# Tuning a nanobody against a Nudix hydrolase

The starting design is a nanobody that sets all three CDR loops against its target, a Nudix hydrolase domain-containing protein from Bacillaceae. Every structure and binding outcome here is computed rather than measured.

Target: MEKWSGSAAICINEYQQVLMVRSKDADLWAVPSGGMEAEETPEQCCIREVKEETGYHVQIIKPLYIKHANINGIQVKTYYFLAQAIGASQGIQDPDQLIEEKAWKFLADILKLNHMYPEDVDLLRFLIGM

Starting nanobody: EVQLQESGGGLVQAGGSLRLSCAASGSTIRRGVVGWYRQAPGKQREVVAVIINGGSINYVDSVKGRFTISRDNAKNTVYLQMNSLKPEDTAVYYCNVLFPSRGGKQEWGKGTLVTVSS

Computed backbone of the complex, before any changes:
Amino acid sequence: MEKWSGSAAICINEYQQVLMVRSKDADLWAVPSGGMEAEETPEQCCIREVKEETGYHVQIIKPLYIKHANINGIQVKTYYFLAQAIGASQGIQDPDQLIEEKAWKFLADILKLNHMYPEDVDLLRFLIGM
Amino acid sequence: EVQLQESGGGLVQAGGSLRLSCAASGSTIRRGVVGWYRQAPGKQREVVAVIINGGSINYVDSVKGRFTISRDNAKNTVYLQMNSLKPEDTAVYYCNVLFPSRGGKQEWGKGTLVTVSS
């Protein structure tokens, strides 16, 4: 069975804050992410999801890694990218209406958030510390 | 939130056919994992068929060659064509969507009963 595929973006600004989103249904934070559509590349998916979930346009800096997971019996592959926001947010444009808020978070706040993907925290800590 | 509404269940004789529909609202299902599950009396709910976001399809072995899952993205709807029905296909059939990018969030329909008489 082919895996479900998606992309996630780690966007860090000049203040060493990471762009994060919180879902409407829970106090759970994550970096912007979502599922690929037919004929999208992982890069195109990443850019689209950041724009939808946060209103920012981004450029891809580089690929970081591919996360593999089993989520409720489904094999999942997520392409992680380092990305940079260009200009101001145009507001959340999420067609699925799943995102309640976006915010730029300092490391101190990230360590205190409830994370949808707790395994991402160590990567965020490492990237901010660079 | 996603709302799922199944239809098309009913009573059918063995060897017959039914087509189930699941209309989704509140979210675009083409980015998730969409599928049909069933639960027979006294049994655990089991997967019947799923479509992943890339379009690949998987069936449980007991329905291969008899059931066909399909998706109409323009109508935000998923279907299950059930041919050559057997009494052991009797169950409540549930539509489900799962979003791995949302922590594995799942939404279920309320189910539609399929009864296959011998």
């Amino acid at each position: 069975m082919e895996k479900w595929s998606g992309s996630a973006a780690i966007c860090i600004n000049e203040y060493q804050q990471v762009l994060m989103v919180r879902s409407k249904d829970a106090d759970l934070w994550a970096v912007p992410s979502g599922g690929m559509e037919a004929e999208e590349t992982p890069e195109q998916c990443c850019i689209r999801e950041v724009k939808e979930e946060t209103g920012y346009h981004v450029q891809i800096i580089k690929p970081l890694y591919i996360k593999h997971a089993n989520i409720n019996g489904i094999q999942v592959k997520t392409y992680y990218f380092l990305a940079q926001a260009i200009g101001a947010s145009q507001g959340i444009q999420d067609p699925d209406q799943l995102i309640e808020e976006k915010a730029w978070k300092f490391l101190a706040d990230i360590l205190k958030l409830n994370h949808m993907y707790p395994e991402d925290v160590d990567l965020l800590r490492f990237l901010i510390g660079m | 939130e996603v709302q799922l509404q199944e239809s098309g269940g009913g009573l059918v004789q063995a060897g017959g056919s039914l087509r189930l529909s699941c209309a989704a609202s509140g979210s675009t299902i083409r980015r998730g994992v969409v599928g049909w599950y069933r639960q027979a009396p006294g049994k655990q709910r089991e997967v019947v068929a799923v479509i992943i976001n890339g379009g690949s399809i998987n069936y449980v072995d007991s329905v291969k060659g008899r059931f066909t899952i399909s998706r109409d993205n323009a109508k935000n709807t998923v279907y299950l064509q059930m041919n050559s029905l057997k009494p052991e296909d009797t169950a409540v059939y549930y539509c489900n969507v799962l979003f791995p990018s949302r922590g594995g969030k799942q939404e279920w329909g309320k189910g539609t009963l399929v009864t296959v008489s011998s």

Numbering runs sequentially along each chain, without an antibody scheme. In CDR1, R30 and R31 pair with acidic target residues, including E37. CDR2 lies along the target's N-terminal stretch, while CDR3 reaches its W4, N72 and Y117.

## 1. What do T28->L, I52->L and S56->H do?

Predicted binding is stronger. In CDR1, L28 keeps a backbone hydrogen bond to target D96. In CDR2, L52 rests against target E2 and K3 as isoleucine did, and H56 trades serine's hydrogen bond to E2 for packing. Binder R31 also gains a salt bridge to target D96. The broader histidine or the new charge pair may help, but no mutation is isolated. All three carry forward.

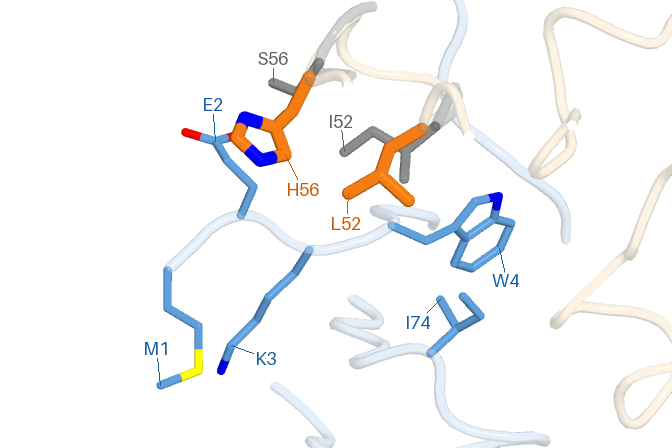
I52->L and S56->H beside target E2 and K3, with old side chains gray, new ones orange and target residues blue. In every panel, a dashed line is a polar contact in that particular model; a bond that most other predictions lack is treated as absent in the text.

## 2. How do R31->S, L52->G and N53->F fare?

They come out far behind the best design so far in the prediction, with no reliable pose. Previously, R31 paired with target E37, E49, E52 and D96, and L52 covered E2 and K3. N53, in CDR2, leaned on target W4 and hydrogen bonded to the backbone of S5 and M36. Losing the charge, the packing or the polar amide could each be responsible.

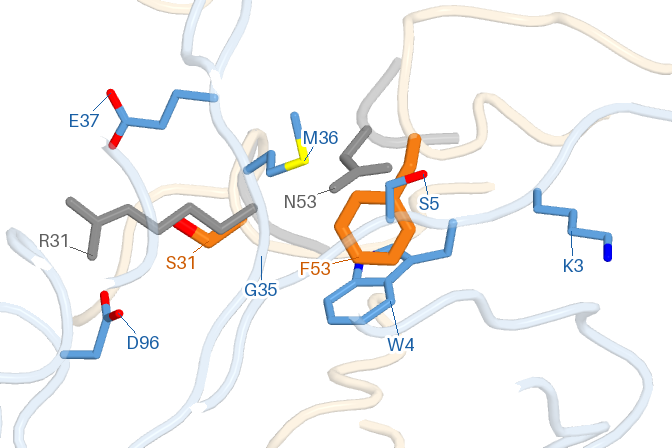
R31->S and N53->F laid onto the earlier pose, near target W4, M36 and E37.

## 3. What about G26->R, G104->K and Q106->L?

This variant is predicted to bind worse. In CDR3, G104 made a backbone hydrogen bond to target N72, whereas lysine only grazes target L98. R26 in CDR1 and L106 in CDR3 lose their predecessors' faint contacts. Binder R30 also lets go of target E37, and gains at binder R31 and N58 apparently fail to compensate. The loop may need glycine's flexibility at 104.

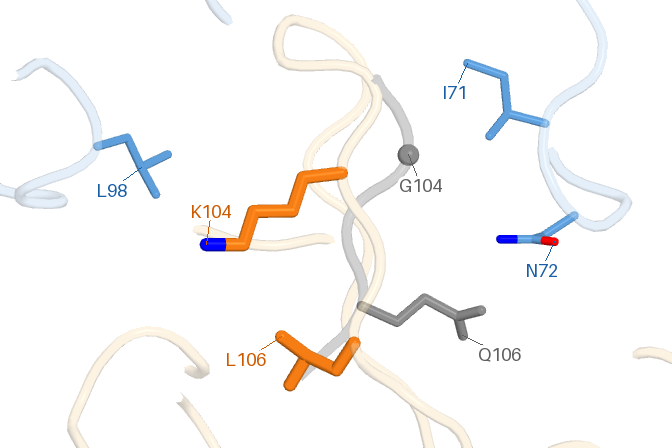
G104->K and Q106->L with target I71, N72 and L98.

## 4. Where do P100->S and G103->R lead?

Predicted binding is much weaker, and no dependable complex emerges. Both original CDR3 residues made backbone hydrogen bonds to target Y117, and the proline nestled against target W4 and V76. Serine lacks that rigid, nonpolar ring, while arginine may crowd a spot suited to glycine.

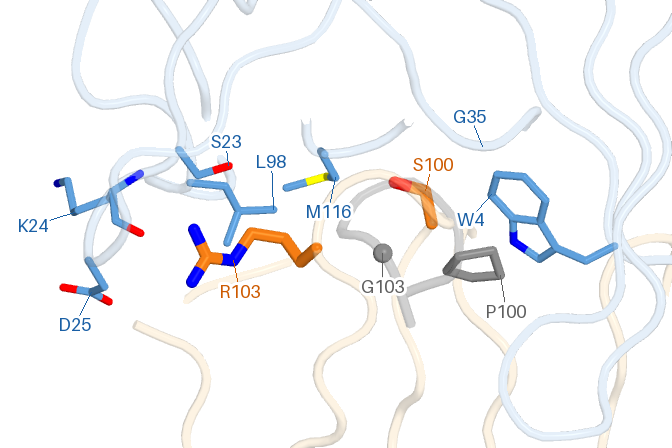
P100->S and G103->R laid onto the earlier pose, near target W4, D25 and M116.

## 5. What follows from L28->T, N53->S and Q106->E?

These mutations are expected to reduce affinity sharply, leaving the pose uncertain. Threonine at 28 made the same backbone bond in the starting design, and Q106 only brushed target N72. Suspicion therefore falls on serine at 53, perhaps too short to bridge target S5 and M36, though the added negative charge could matter too.

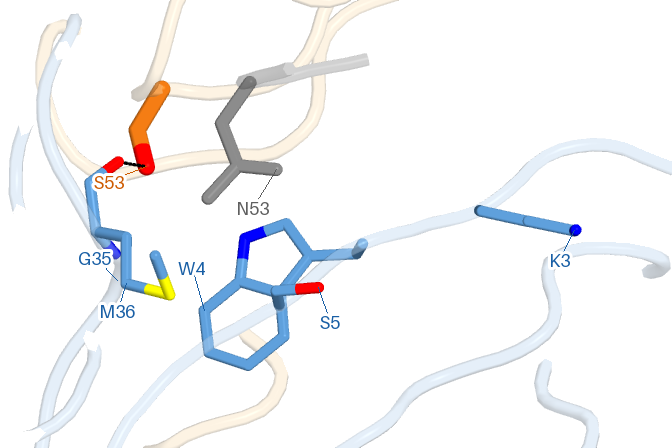
N53->S beside target W4, S5 and M36.

## 6. How does CDR2 respond to L52->Q and N53->W?

The pair is far inferior by the score, with no trustworthy placement. Glutamine makes the contact with target E2 and K3 more polar. Tryptophan puts a large ring where a compact amide met the target backbone, and plausibly cannot fit.

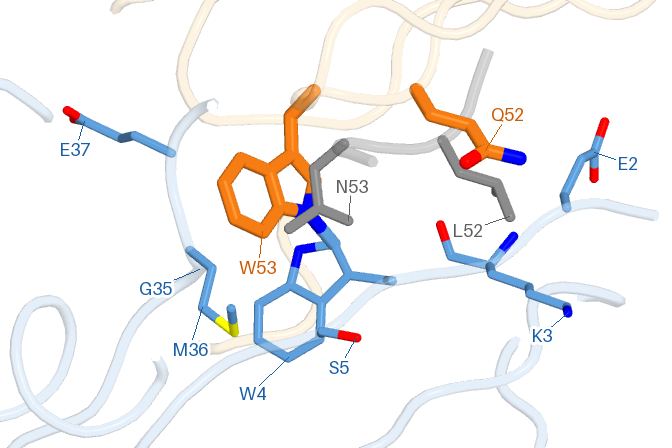
L52->Q and N53->W near target E2, K3, W4 and M36.

## 7. What happens with N53->I and P100->M?

The nanobody is predicted to bind far worse and finds no convincing pose. Both original residues touched target W4, and nonpolar replacements might seem suited to its ring. However, isoleucine's side chain cannot hydrogen bond, and methionine gives up proline's constraint on the loop.

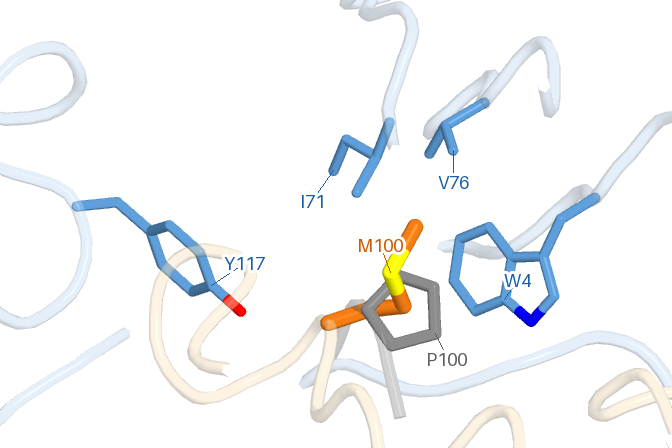
P100->M among target W4, I71, V76 and Y117.

## 8. And G32->Y with N53->G?

This step falls far behind in the prediction, without a settled pose. G32 in CDR1 only skimmed target W4, and there may be no room for tyrosine. Glycine at 53 removes the side chain that sat between target W4, S5 and M36.

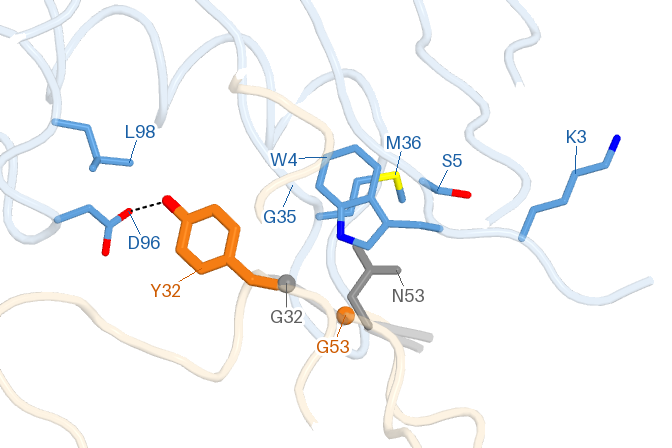
G32->Y and N53->G around target W4, S5 and M36.

## 9. How do N53->V and P100->S compare?

Computed binding is far weaker than for the best design so far, and the arrangement is unresolved. Valine is close to asparagine in size but offers target S5 and M36 no polar group. Serine probably sacrifices proline's fit against target W4 and V76.

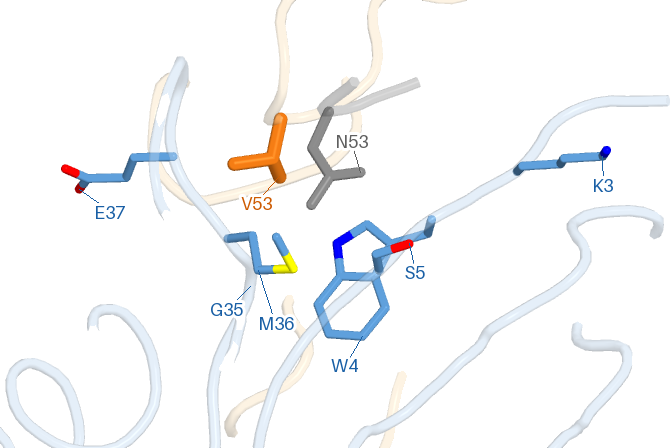
N53->V next to target W4, S5 and M36.

## 10. What comes of P100->R, S101->H and G104->S?

A large drop in affinity is expected, with no credible pose to inspect. This CDR3 stretch lay against target W4, G34 and V76, its backbone bonding to Y117 and N72. Enlarging all three residues may prevent such a close approach.

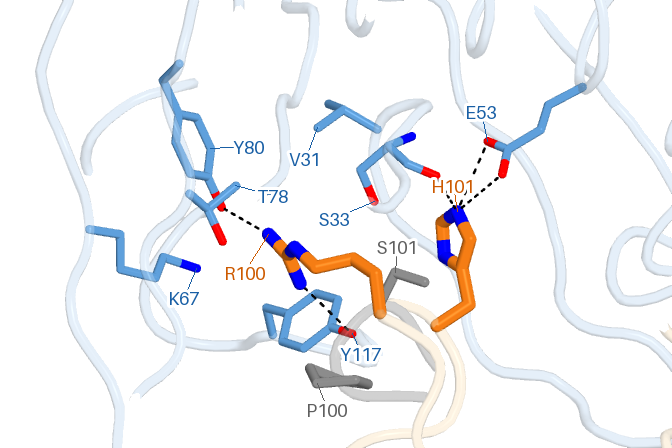
P100->R and S101->H with target S33, E53, T78 and Y117.

## 11. What does N96->H do alone?

Predicted binding is essentially unchanged, so the mutation is not kept. Neither side chain, at the base of CDR3, holds a steady contact with the target. Elsewhere, binder K105 gains a salt bridge to target D25 and binder S27 shifts its hydrogen bond to target D96's backbone, with no evident net benefit.

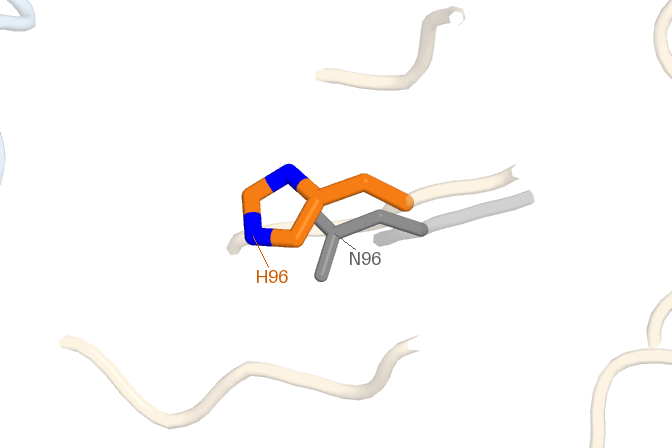
N96->H, with no target residue close enough to draw.

## 12. How do S27->K and S101->I play out?

They are inferior by the score. In CDR1, lysine exchanges serine's hydrogen bond to target D96 for contact with target L98. I101 keeps serine's contacts and adds target S33, but binder P100 and G103 lose their backbone bonds to target Y117. The branched side chain may nudge the loop out of position.

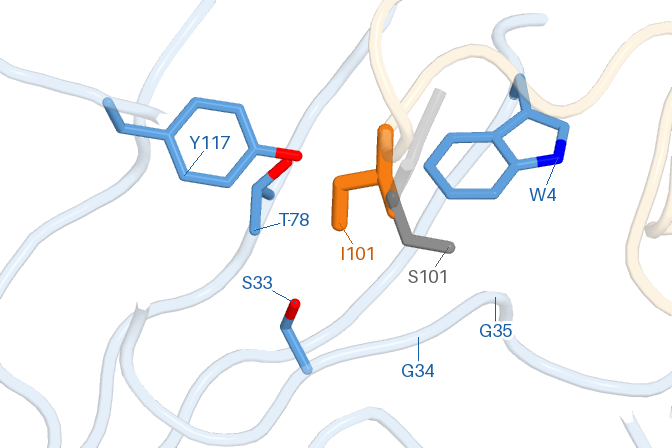
S101->I against target W4, S33, G34 and Y117.

## 13. What is the effect of G32->A?

It is expected to enhance affinity, and it joins the best design so far. Direct contact does not explain this: glycine skimmed target W4, and alanine has no steady partner. Binder R30 switches its salt bridge from target E37 to D96, binder S27 loses its hydrogen bond there, and framework Y37 meets target N72. The methyl group may restrict CDR1 and subtly reseat the nanobody.

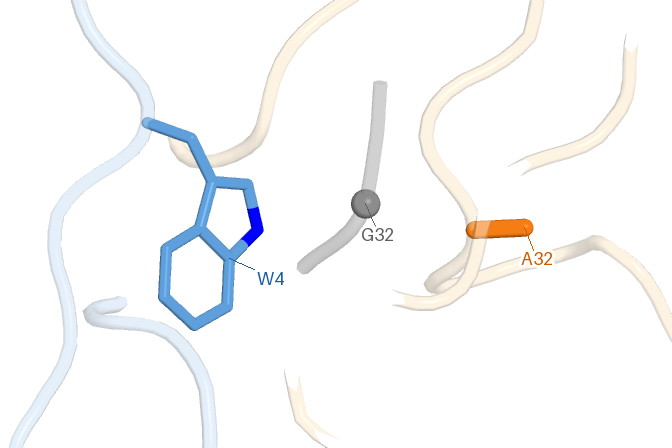
G32->A near target W4.

## 14. What if N96->H comes with Q106->Y?

The pair comes out ahead in the prediction, and both carry forward. With A32 in place, N96 and Q106 each already hydrogen bond to target N72. Histidine preserves its bond, while tyrosine instead lies against target I71 and N72. Binder V33 and L98 gain contact with target I74, although binder R31 loses its salt bridges to E49 and E52. Aromatic packing is a plausible cause, but histidine was tried alone only before G32->A, so the credit stays shared.

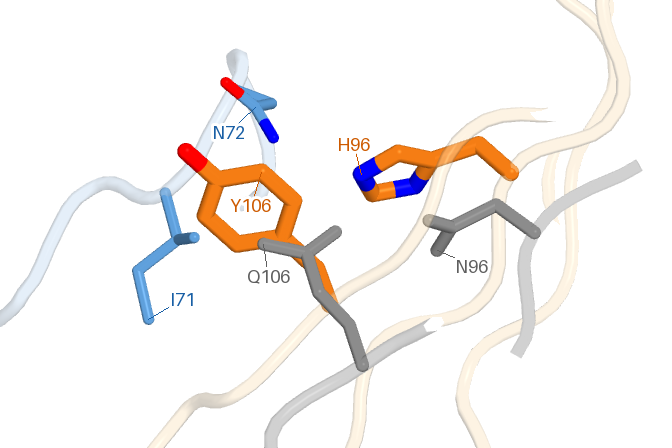
N96->H and Q106->Y beside target I71 and N72.

## 15. Where does P100->D leave the design?

It is predicted to bind far worse, with no reliable pose, so proline stays. This mutation isolates position 100. Aspartate would put a charge against nonpolar target W4 and V76. Since variants carrying serine, methionine and arginine also fare badly, proline's shape probably matters, perhaps by aligning the backbone with target Y117.

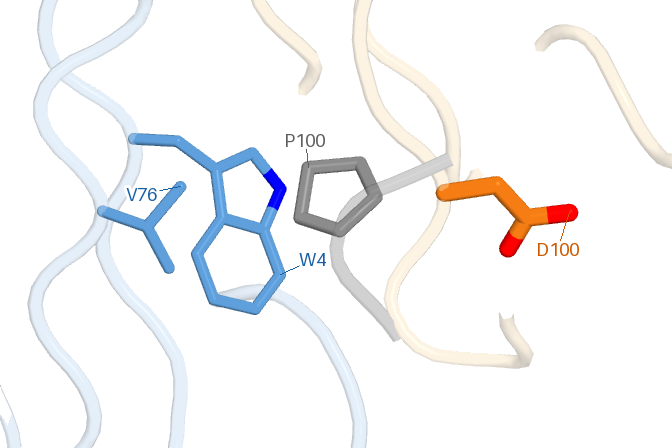
P100->D facing target W4 and V76.

## What does this target want from a binder?

The best design overall comes from step 14 and carries T28->L, G32->A, I52->L, S56->H, N96->H and Q106->Y. Its predicted binding is far stronger than the starting design's, and its interface is modelled with confidence.

Final nanobody: EVQLQESGGGLVQAGGSLRLSCAASGSLIRRAVVGWYRQAPGKQREVVAVILNGGHINYVDSVKGRFTISRDNAKNTVYLQMNSLKPEDTAVYYCHVLFPSRGGKYEWGKGTLVTVSS

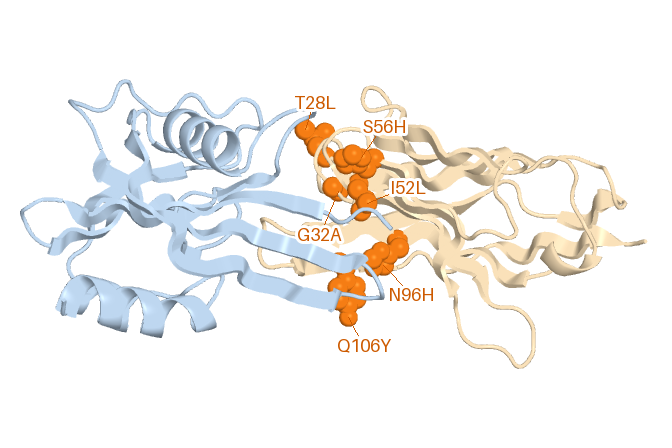
The final complex, with the target pale blue, the binder pale orange and side chains that differ from the start as orange spheres.

The predictions favor compact binder residues around target W4: proline at 100 for shape and packing, and asparagine at 53 to hydrogen bond with the target backbone. Every variant replacing N53 falls far behind, though each also carries other mutations. The favored design also has CDR1 arginines facing target E37 and D96, alanine at 32, L52 and H56 along the target's N-terminus, and an aromatic ring at 106 against target I71 and N72.

The same predictions argue against replacing P100 or N53 and, more tentatively, against bulk at binder positions 101, 103 and 104, where small residues appear to let the CDR3 backbone reach target Y117.